The target is an XRE family transcriptional regulator from Desulfuromonas.

Target sequence: MSNEKSRRDIGLRLKEARNTLAMTQTAFSEPLGVRQSHISGIEKGEREPSDTLILLMEYHYGISRTWIKHGEGSMLLDKKHDDINLPQEQQRLLNAYSVAEDSIKYAALTMLENSAEKSQSAKKHK

Starting nanobody, numbered sequentially along the chain: QVQLQESGGGLVQPGGSLRLSCAASGLISSVRVVSWYRQAPGKERELVATTISNRDIEQYADSVKGRFTISRDNAKNTVSLQMNSLKPEDTAVYYCNLKEFVGRSIYDYWGQGTQVTVSS

Co-folded model of the target and the binder:
């Protein structure tokens, strides 16, 4: 599967979800702890969202991880299907995130997204 | 079929308050995005506020932040817009928009509108 095609498809689905929620890129990015330009880059297919960002979009907005990654299933999770069996590491991340102060949430997300960008750039050079 | 009924509009003095309601019937899914739009004479319809059914997410147009509050009443299957500190510029027909997520489908419904007039 082409990384460029996959990034474009994910970006189109993210834009569709954000527009369906009637949100600007700025309003959408703020609870996720990323800049508006980060969302814009994903929507244009210039970068791939990290697994953490996808998990937080599900946490904050109910946007299905399976739908954003693969275009399968519903765009938004039904409340009855919100009991998701997550790997223990991801569940620990969400638990800690949910009780952290807003400044800590932002700092942690910024560190993770910066690391993901470096990893994506290294893959392109190899 | 899904039916939306807006209510709560009326005539109010500047600085006054109104509470709009959007009552829905015929829904078969609990996953919804509900928005309030408004349209003043000679202007395009504009977004006022949005709420998402399964999350504590509320968004507001800059022009109404701090004055308007969108809320849900689960018992009545109703979304409300509390409008405080009303200004003449808030005069418009207010429309409820509901997007219902049923499986992979998204169904888009509009109410008929309710008039809000802010005048001394």
């Amino acid at each position: 599967m082409s990384n460029e095609k996959s990034r474009r498809d994910i970006g189109l689905r993210l834009k569709e979800a954000r527009n369906t929620l009637a949100m600007t890129q700025t309003a959408f990015s703020e609870p996720l702890g990323v800049r508006q330009s980060h969302i814009s880059g994903i929507e244009k297919g210039e970068r791939e969202p990290s697994d953490t960002l996808i998990l937080l979009m599900e946490y904050h907005y109910g946007i299905s991880r399976t739908w954003i990654k693969h275009g399968e299933g519903s765009m938004l999770l039904d409340k009855k299907h919100d009991d998701i069996n997550l790997p223990q590491e991801q569940q620990r991340l969400l638990n800690a995130y949910s009780v952290a102060e807003d400044s800590i949430k932002y700092a942690a997300l910024t560190m993770l997204e910066n690391s993901a960008e470096k990893s994506q750039s290294a893959k392109k050079h190899k | 079929q899904v039916q939306l009924q807006e209510s709560g509009g009326g005539l109010v003095q500047p600085g006054g308050s109104l509470r709009l309601s959007c009552a829905a019937s015929g829904l078969i899914s609990s996953v919804r995005v509900v928005s309030w739009y408004r349209q003043a004479p000679g202007k395009e319809r504009e977004l006022v506020a949005t709420t998402i059914s399964n999350r504590d997410i509320e968004q507001y147009a800059d022009s109404v932040k701090g004055r308007f509050t969108i809320s849900r009443d689960n018992a009545k299957n109703t979304v409300s817009l509390q409008m405080n500190s009303l200004k003449p510029e808030d005069t418009a027909v207010y429309y409820c928009n509901l997007k219902e997520f049923v499986g992979r489908s998204i169904y888009d419904y509009w109410g008929q509108g309710t008039q809000v007039t802010v005048s001394s």

All structures and binding effects here are computed predictions, and none has been tested by experiment.

## Trial 1: V33Y

Q: The binder's V33, in CDR1, rests against the target's L21. Is V33Y likely to make the binder stickier?

A: No, likely far less sticky, so the starting design remains the parent. The variant cannot be placed reliably on the target. A tyrosine ring may be too bulky for the space beside L21.

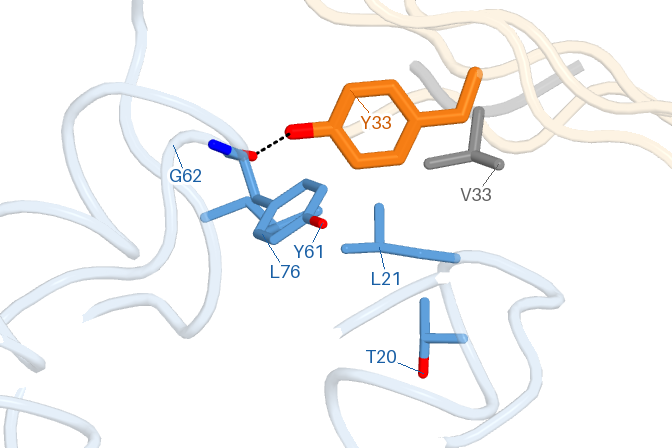
V33Y near target T20, L21 and Y61, with the old side chain gray, the new one orange and target residues blue. In every panel, a dashed line is a polar contact in that particular model; the discussion ignores those that don't recur across predictions.

## Trial 2: I52L, R55K, G103K, R104K

Q: In CDR2, I52 touches target L21, while R55 lies against target H60 and Y61 and hydrogen-bonds to the E58 and Y59 backbone. In CDR3, G103 bonds through its backbone to target S74, and R104 touches target G73. What happens to binding with I52L, R55K, G103K and R104K?

A: It likely goes down, and the parent stays. No dependable bound structure emerges, so the contacts cannot say which edit hurts.

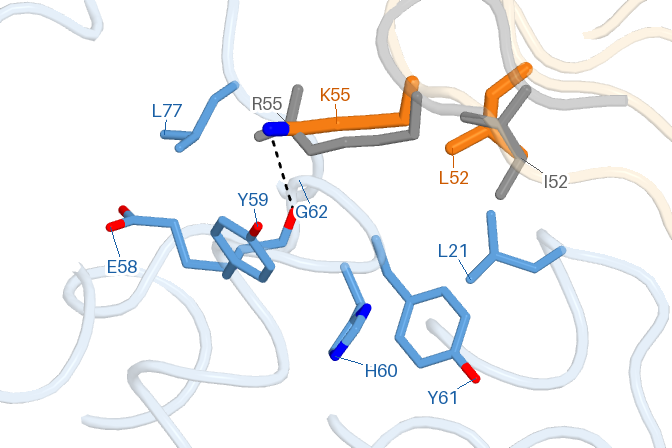
R55K and I52L with target L21 and E58 through G62.

## Trial 3: T50V, I52L, K99H, G103S

Q: The binder's T50 grazes target L21 and A22, and its K99 leans on target T20. I52 meets target L21, and G103 target S74. Do T50V, I52L, K99H and G103S together reduce binding?

A: Yes, predicted binding falls sharply, and the edits are dropped. The binding mode is again uncertain. I52L appears in both this trial and the previous one, but is never isolated.

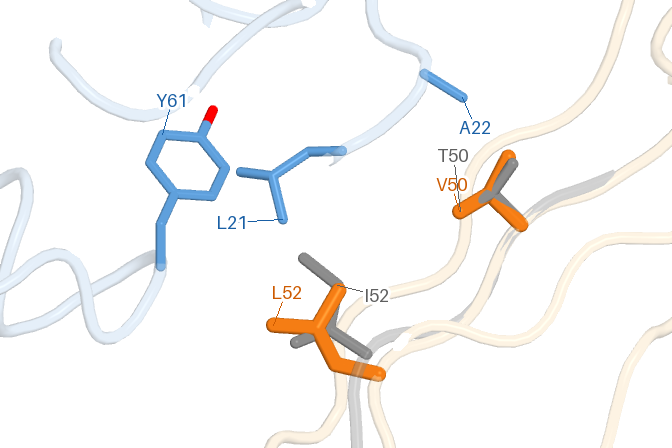
I52L and T50V overlaid on the parent's pose, with target L21, A22 and Y61.

## Trial 4: N54L, R55L, Q59N, F101W

Q: Next to R55, the binder's N54 hydrogen-bonds to the target's L77 backbone and touches K79. Its Q59 meets target M23, and its F101 covers target T20, M75 and L76. Does combining N54L, R55L, Q59N and F101W enhance binding?

A: No, it is predicted to reduce binding greatly, leaving the parent in place. The model finds no convincing pose. Leucine side chains cannot hydrogen-bond, which may matter at 54 and 55, though the other edits could contribute.

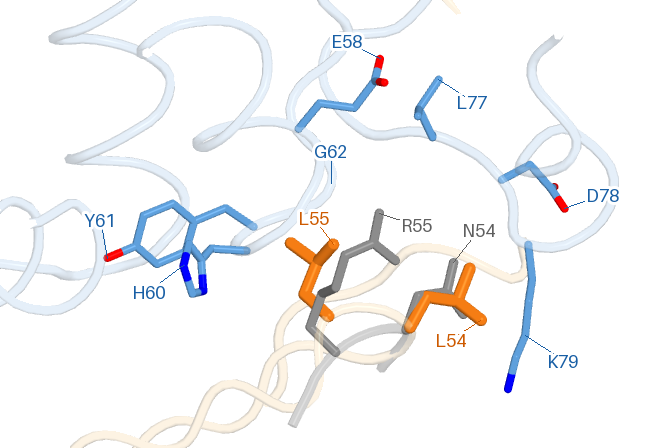
R55L and N54L overlaid on the parent's pose, with target E58, H60, Y61 and L77 through K79.

## Trial 5: V33I, N54H

Q: Binder V33 sits on target L21, and binder N54 reaches target L77 and K79. True or false: the V33I, N54H variant would outperform the parent.

A: False, it is expected to bind less well and is set aside. Its placement is unresolved. Both side chains grow, so crowding at either site is possible.

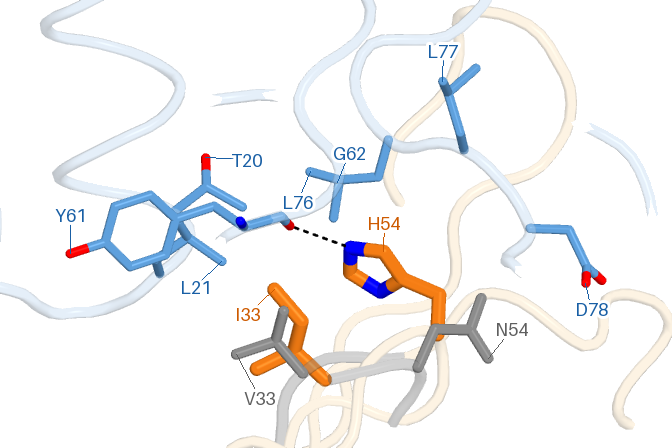
N54H and V33I with target T20, L21 and L76 through D78.

## Trial 6: F101N

Q: The ring of binder F101 lies across target T20, M75 and L76. Does binding get worse or better with F101N?

A: Better, most likely, and this becomes the parent. N101 still touches L76 and now hydrogen-bonds to its backbone. This target loop seems to reward a polar partner more than a broad hydrophobic one. Elsewhere, binder V33 reaches target T20, N54 bonds to the target's D78 backbone, and R55 trades its bonds to the E58 and Y59 backbone for one to K79's.

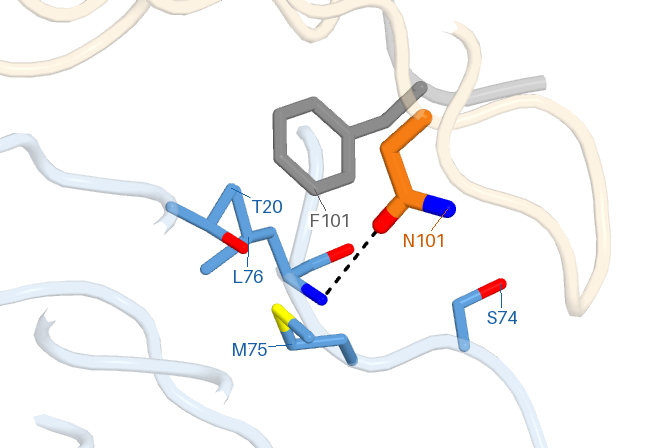
F101N with target T20, S74, M75 and L76.

## Trial 7: I57V, Q59H

Q: In the parent's CDR2, I57 contacts target Y61 and Q59 contacts target M23. Are I57V and Q59H likely to make the binder stickier?

A: Yes, likely stickier, and both carry forward. V57 touches H60 as well as Y61, while H59 stays on M23. The shorter valine may settle in better, or the histidine ring may suit methionine, but the contacts change too little to explain the gain.

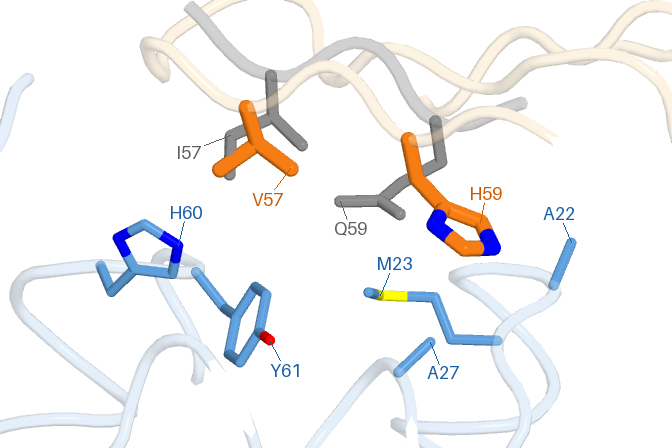
Q59H and I57V with target M23, H60 and Y61.

## Trial 8: I28K, S30D, I52M, N54T

Q: Binder I28 has no lasting target contact, and S30 hydrogen-bonds to target D78. I52 touches target L21 and Y61, and N54 bonds to the target's L77 and D78 backbone. What happens to binding with I28K, S30D, I52M and N54T?

A: It likely goes up, giving a new parent. K28 remains out of contact, M52 keeps L21 and Y61, and T54 nestles against D78 and K79. Binder R55 gains a salt bridge to target D82, and N101 a bond to the target's M75 backbone, while I106 leaves target T20. The gains may outweigh placing D30 near the similarly negative D78, but no single edit can take credit.

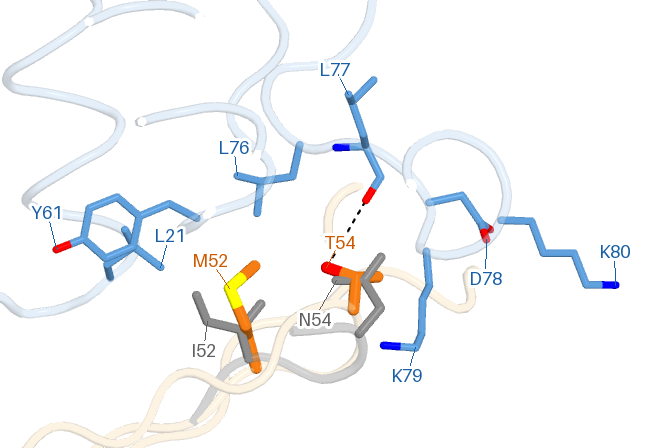
N54T and I52M with target L21, Y61, D78 and K79.

## Trial 9: T54W

Q: Binder T54 sits against target D78 and K79. Does T54W reduce binding?

A: Yes, predicted binding drops, so T54 stays. W54 bonds to the target's E58 and Y59 backbone and touches Y61, G62, L77 and K79. Meanwhile, binder R55 loses its hold on E58, H60 and Y61. The large ring apparently takes over space that its neighbor uses better.

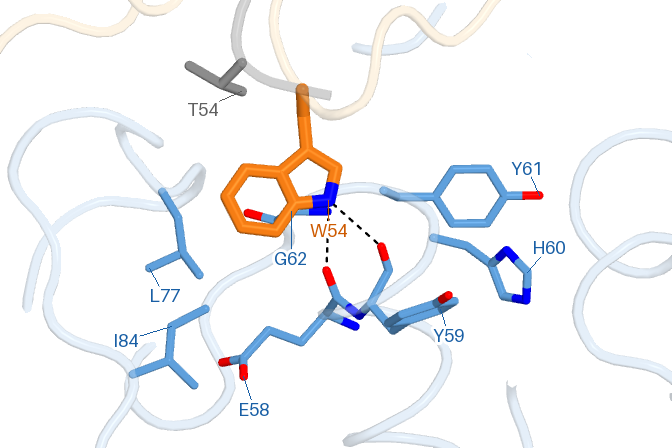
T54W with target E58 through G62 and L77.

## Trial 10: N101W

Q: Binder N101 hydrogen-bonds to the backbone of target M75 and L76. Does N101W enhance binding?

A: No, it is predicted to weaken binding, and N101 is kept. Tryptophan covers target T20, M75 and L76, as phenylalanine did, but gives up the backbone bonds. Binder R55 also loses its salt bridge. Added surface probably cannot replace these polar contacts.

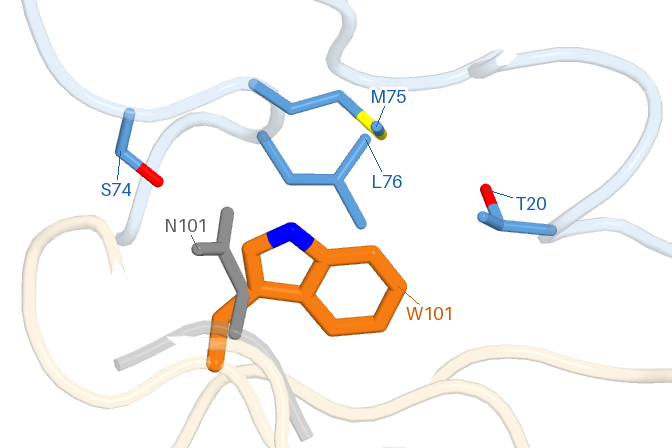
N101W with target T20, M75 and L76.

## Trial 11: G103R

Q: Binder G103 makes a backbone hydrogen bond to target S74. True or false: G103R would outperform the parent.

A: False, the two are predicted to roughly tie, and glycine stays. R103 makes the same bond. Because that bond uses the binder's main chain, the side chain probably matters little.

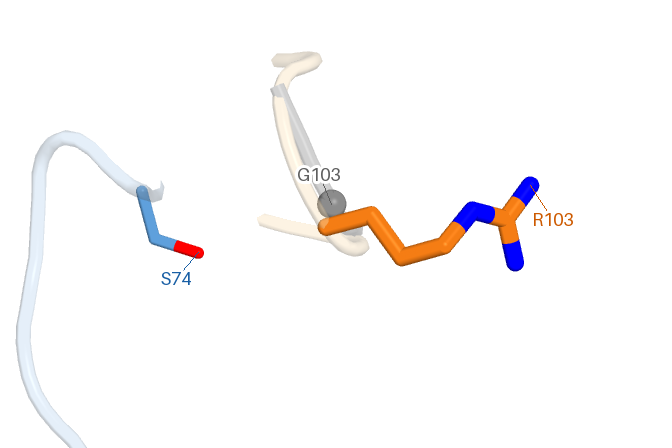
G103R with target S74.

## Trial 12: R55G, N101F

Q: Binder R55 bonds to the target's E58 and Y59 backbone, lies along H60, Y61 and G62, and pairs with D82. N101 holds the target's M75 and L76 backbone. Is binding worse or better with R55G and N101F?

A: Much worse, most likely, so neither is kept. G55 has no persistent contact, and F101 returns to covering target T20, M75 and L76 without hydrogen bonds. Both losses plausibly contribute.

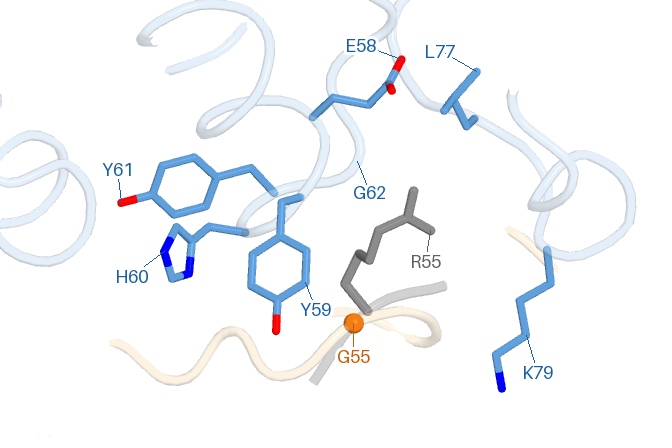
R55G with target E58 through G62.

## Trial 13: R55K

Q: Binder R55 spans target E58 through G62 and the acidic D82. Is R55K alone likely to make the binder stickier?

A: No, binding is likely about unchanged, and the parent keeps arginine. K55 retains the Y59 backbone bond and lies along H60, Y61 and G62, but lacks the E58 bond and salt bridge. Those seem dispensable when a long, positive side chain fills the site.

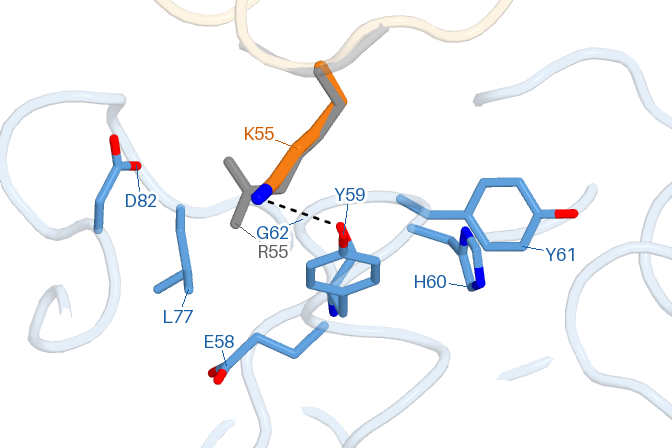
R55K with target E58 through G62 and D82.

## Trial 14: D30E, R55S

Q: Binder D30 sits near target D78, and R55 runs along target E58 through G62. What happens to binding with D30E and R55S?

A: It likely goes down steeply, and the parent stands. E30 still faces a like charge. S55 bonds to the target's H60 backbone and touches Y61, while binder N101 loses its M75 bond. Serine is probably too short, although D30E may share the cost.

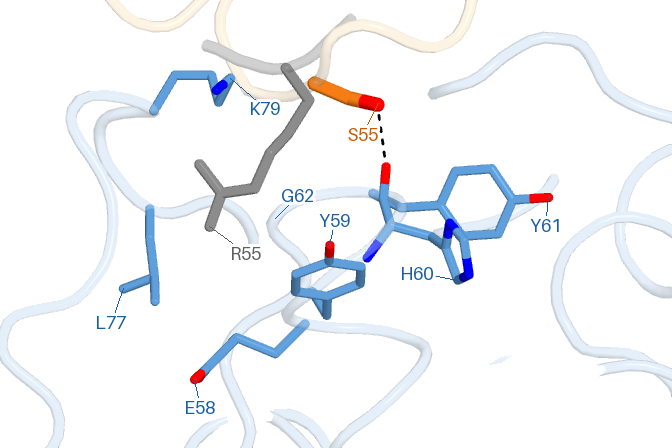
R55S with target E58 through G62.

## Trial 15: R55Y, G103T

Q: Binder R55 anchors on the target's E58 and Y59 backbone, and G103 bonds to target S74. Do R55Y and G103T reduce binding?

A: Yes, greatly in the prediction, so both are discarded. T103 preserves the S74 bond. Y55 touches target Y59, Y61, G62 and K79, but its backbone bonding shifts to K79, and binder N101 loses its M75 bond. Since position 103 tolerates arginine, the uncharged ring at 55 is the likelier cause.

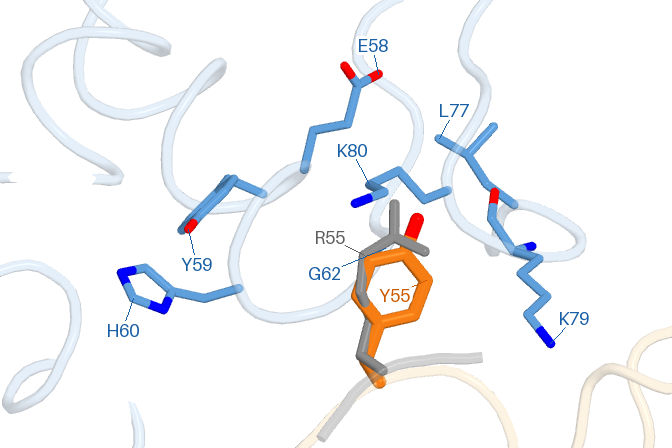
R55Y with target Y59, G62 and K79.

## Trial 16: D30Y, R55Q

Q: Binder D30 faces the negative target D78, while R55 bonds to the target's E58 and Y59 backbone and pairs with D82. Do D30Y and R55Q enhance binding?

A: No, predicted binding is far weaker, and the parent remains. Y30 removes the charge conflict but only brushes D78. Q55 keeps the Y59 bond and touches Y61 and G62, but not H60, and binder N101 again loses its M75 bond. The contrast with lysine suggests that charge or reach matters at 55, though D30Y clouds the comparison.

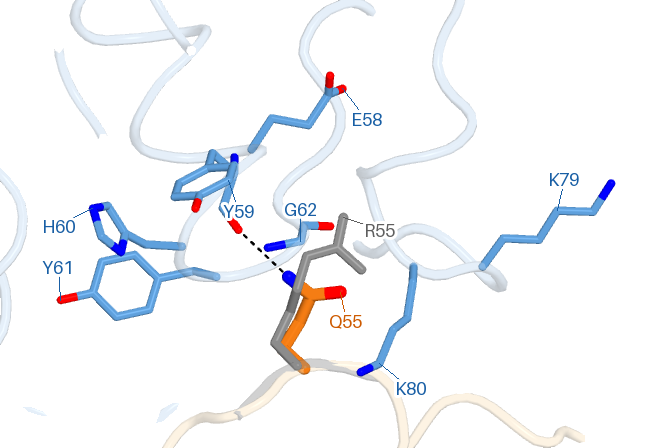
R55Q with target E58 through G62.

## What the target wants

The best design comes from trial 8 and carries I28K, S30D, I52M, N54T, I57V, Q59H and F101N. It is predicted to bind far better than the start, with a confidently modeled interface.

Final sequence: QVQLQESGGGLVQPGGSLRLSCAASGLKSDVRVVSWYRQAPGKERELVATTMSTRDVEHYADSVKGRFTISRDNAKNTVSLQMNSLKPEDTAVYYCNLKENVGRSIYDYWGQGTQVTVSS

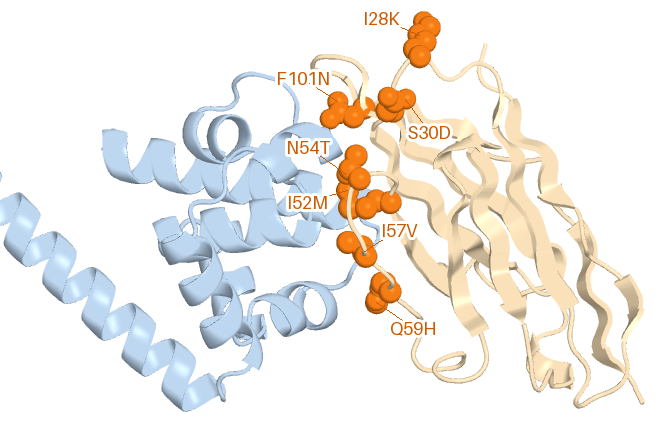
The final complex, with the target pale blue, the binder pale orange and side chains that differ from the start as orange spheres.

The predictions favor a long, positive side chain, arginine or lysine, at binder position 55, against target Y59 through G62. At 101 they favor asparagine, bonding to the target's M75 and L76 backbone. Position 103 supplies a main-chain bond to target S74 and accepts glycine or arginine.

Around these, the favored binder places compact V33 on target T20 and L21, hydrophobic M52 and V57 on Y61, small T54 beside D78 and K79, and H59 on M23. The choices at 52, 57 and 59 have support only in combination, and D30 is not shown to help.

The predictions argue against tyrosine at 33, tryptophan at 54 and large aromatics at 101. Every variant with an uncharged residue at 55 also fares far worse, though always alongside other edits.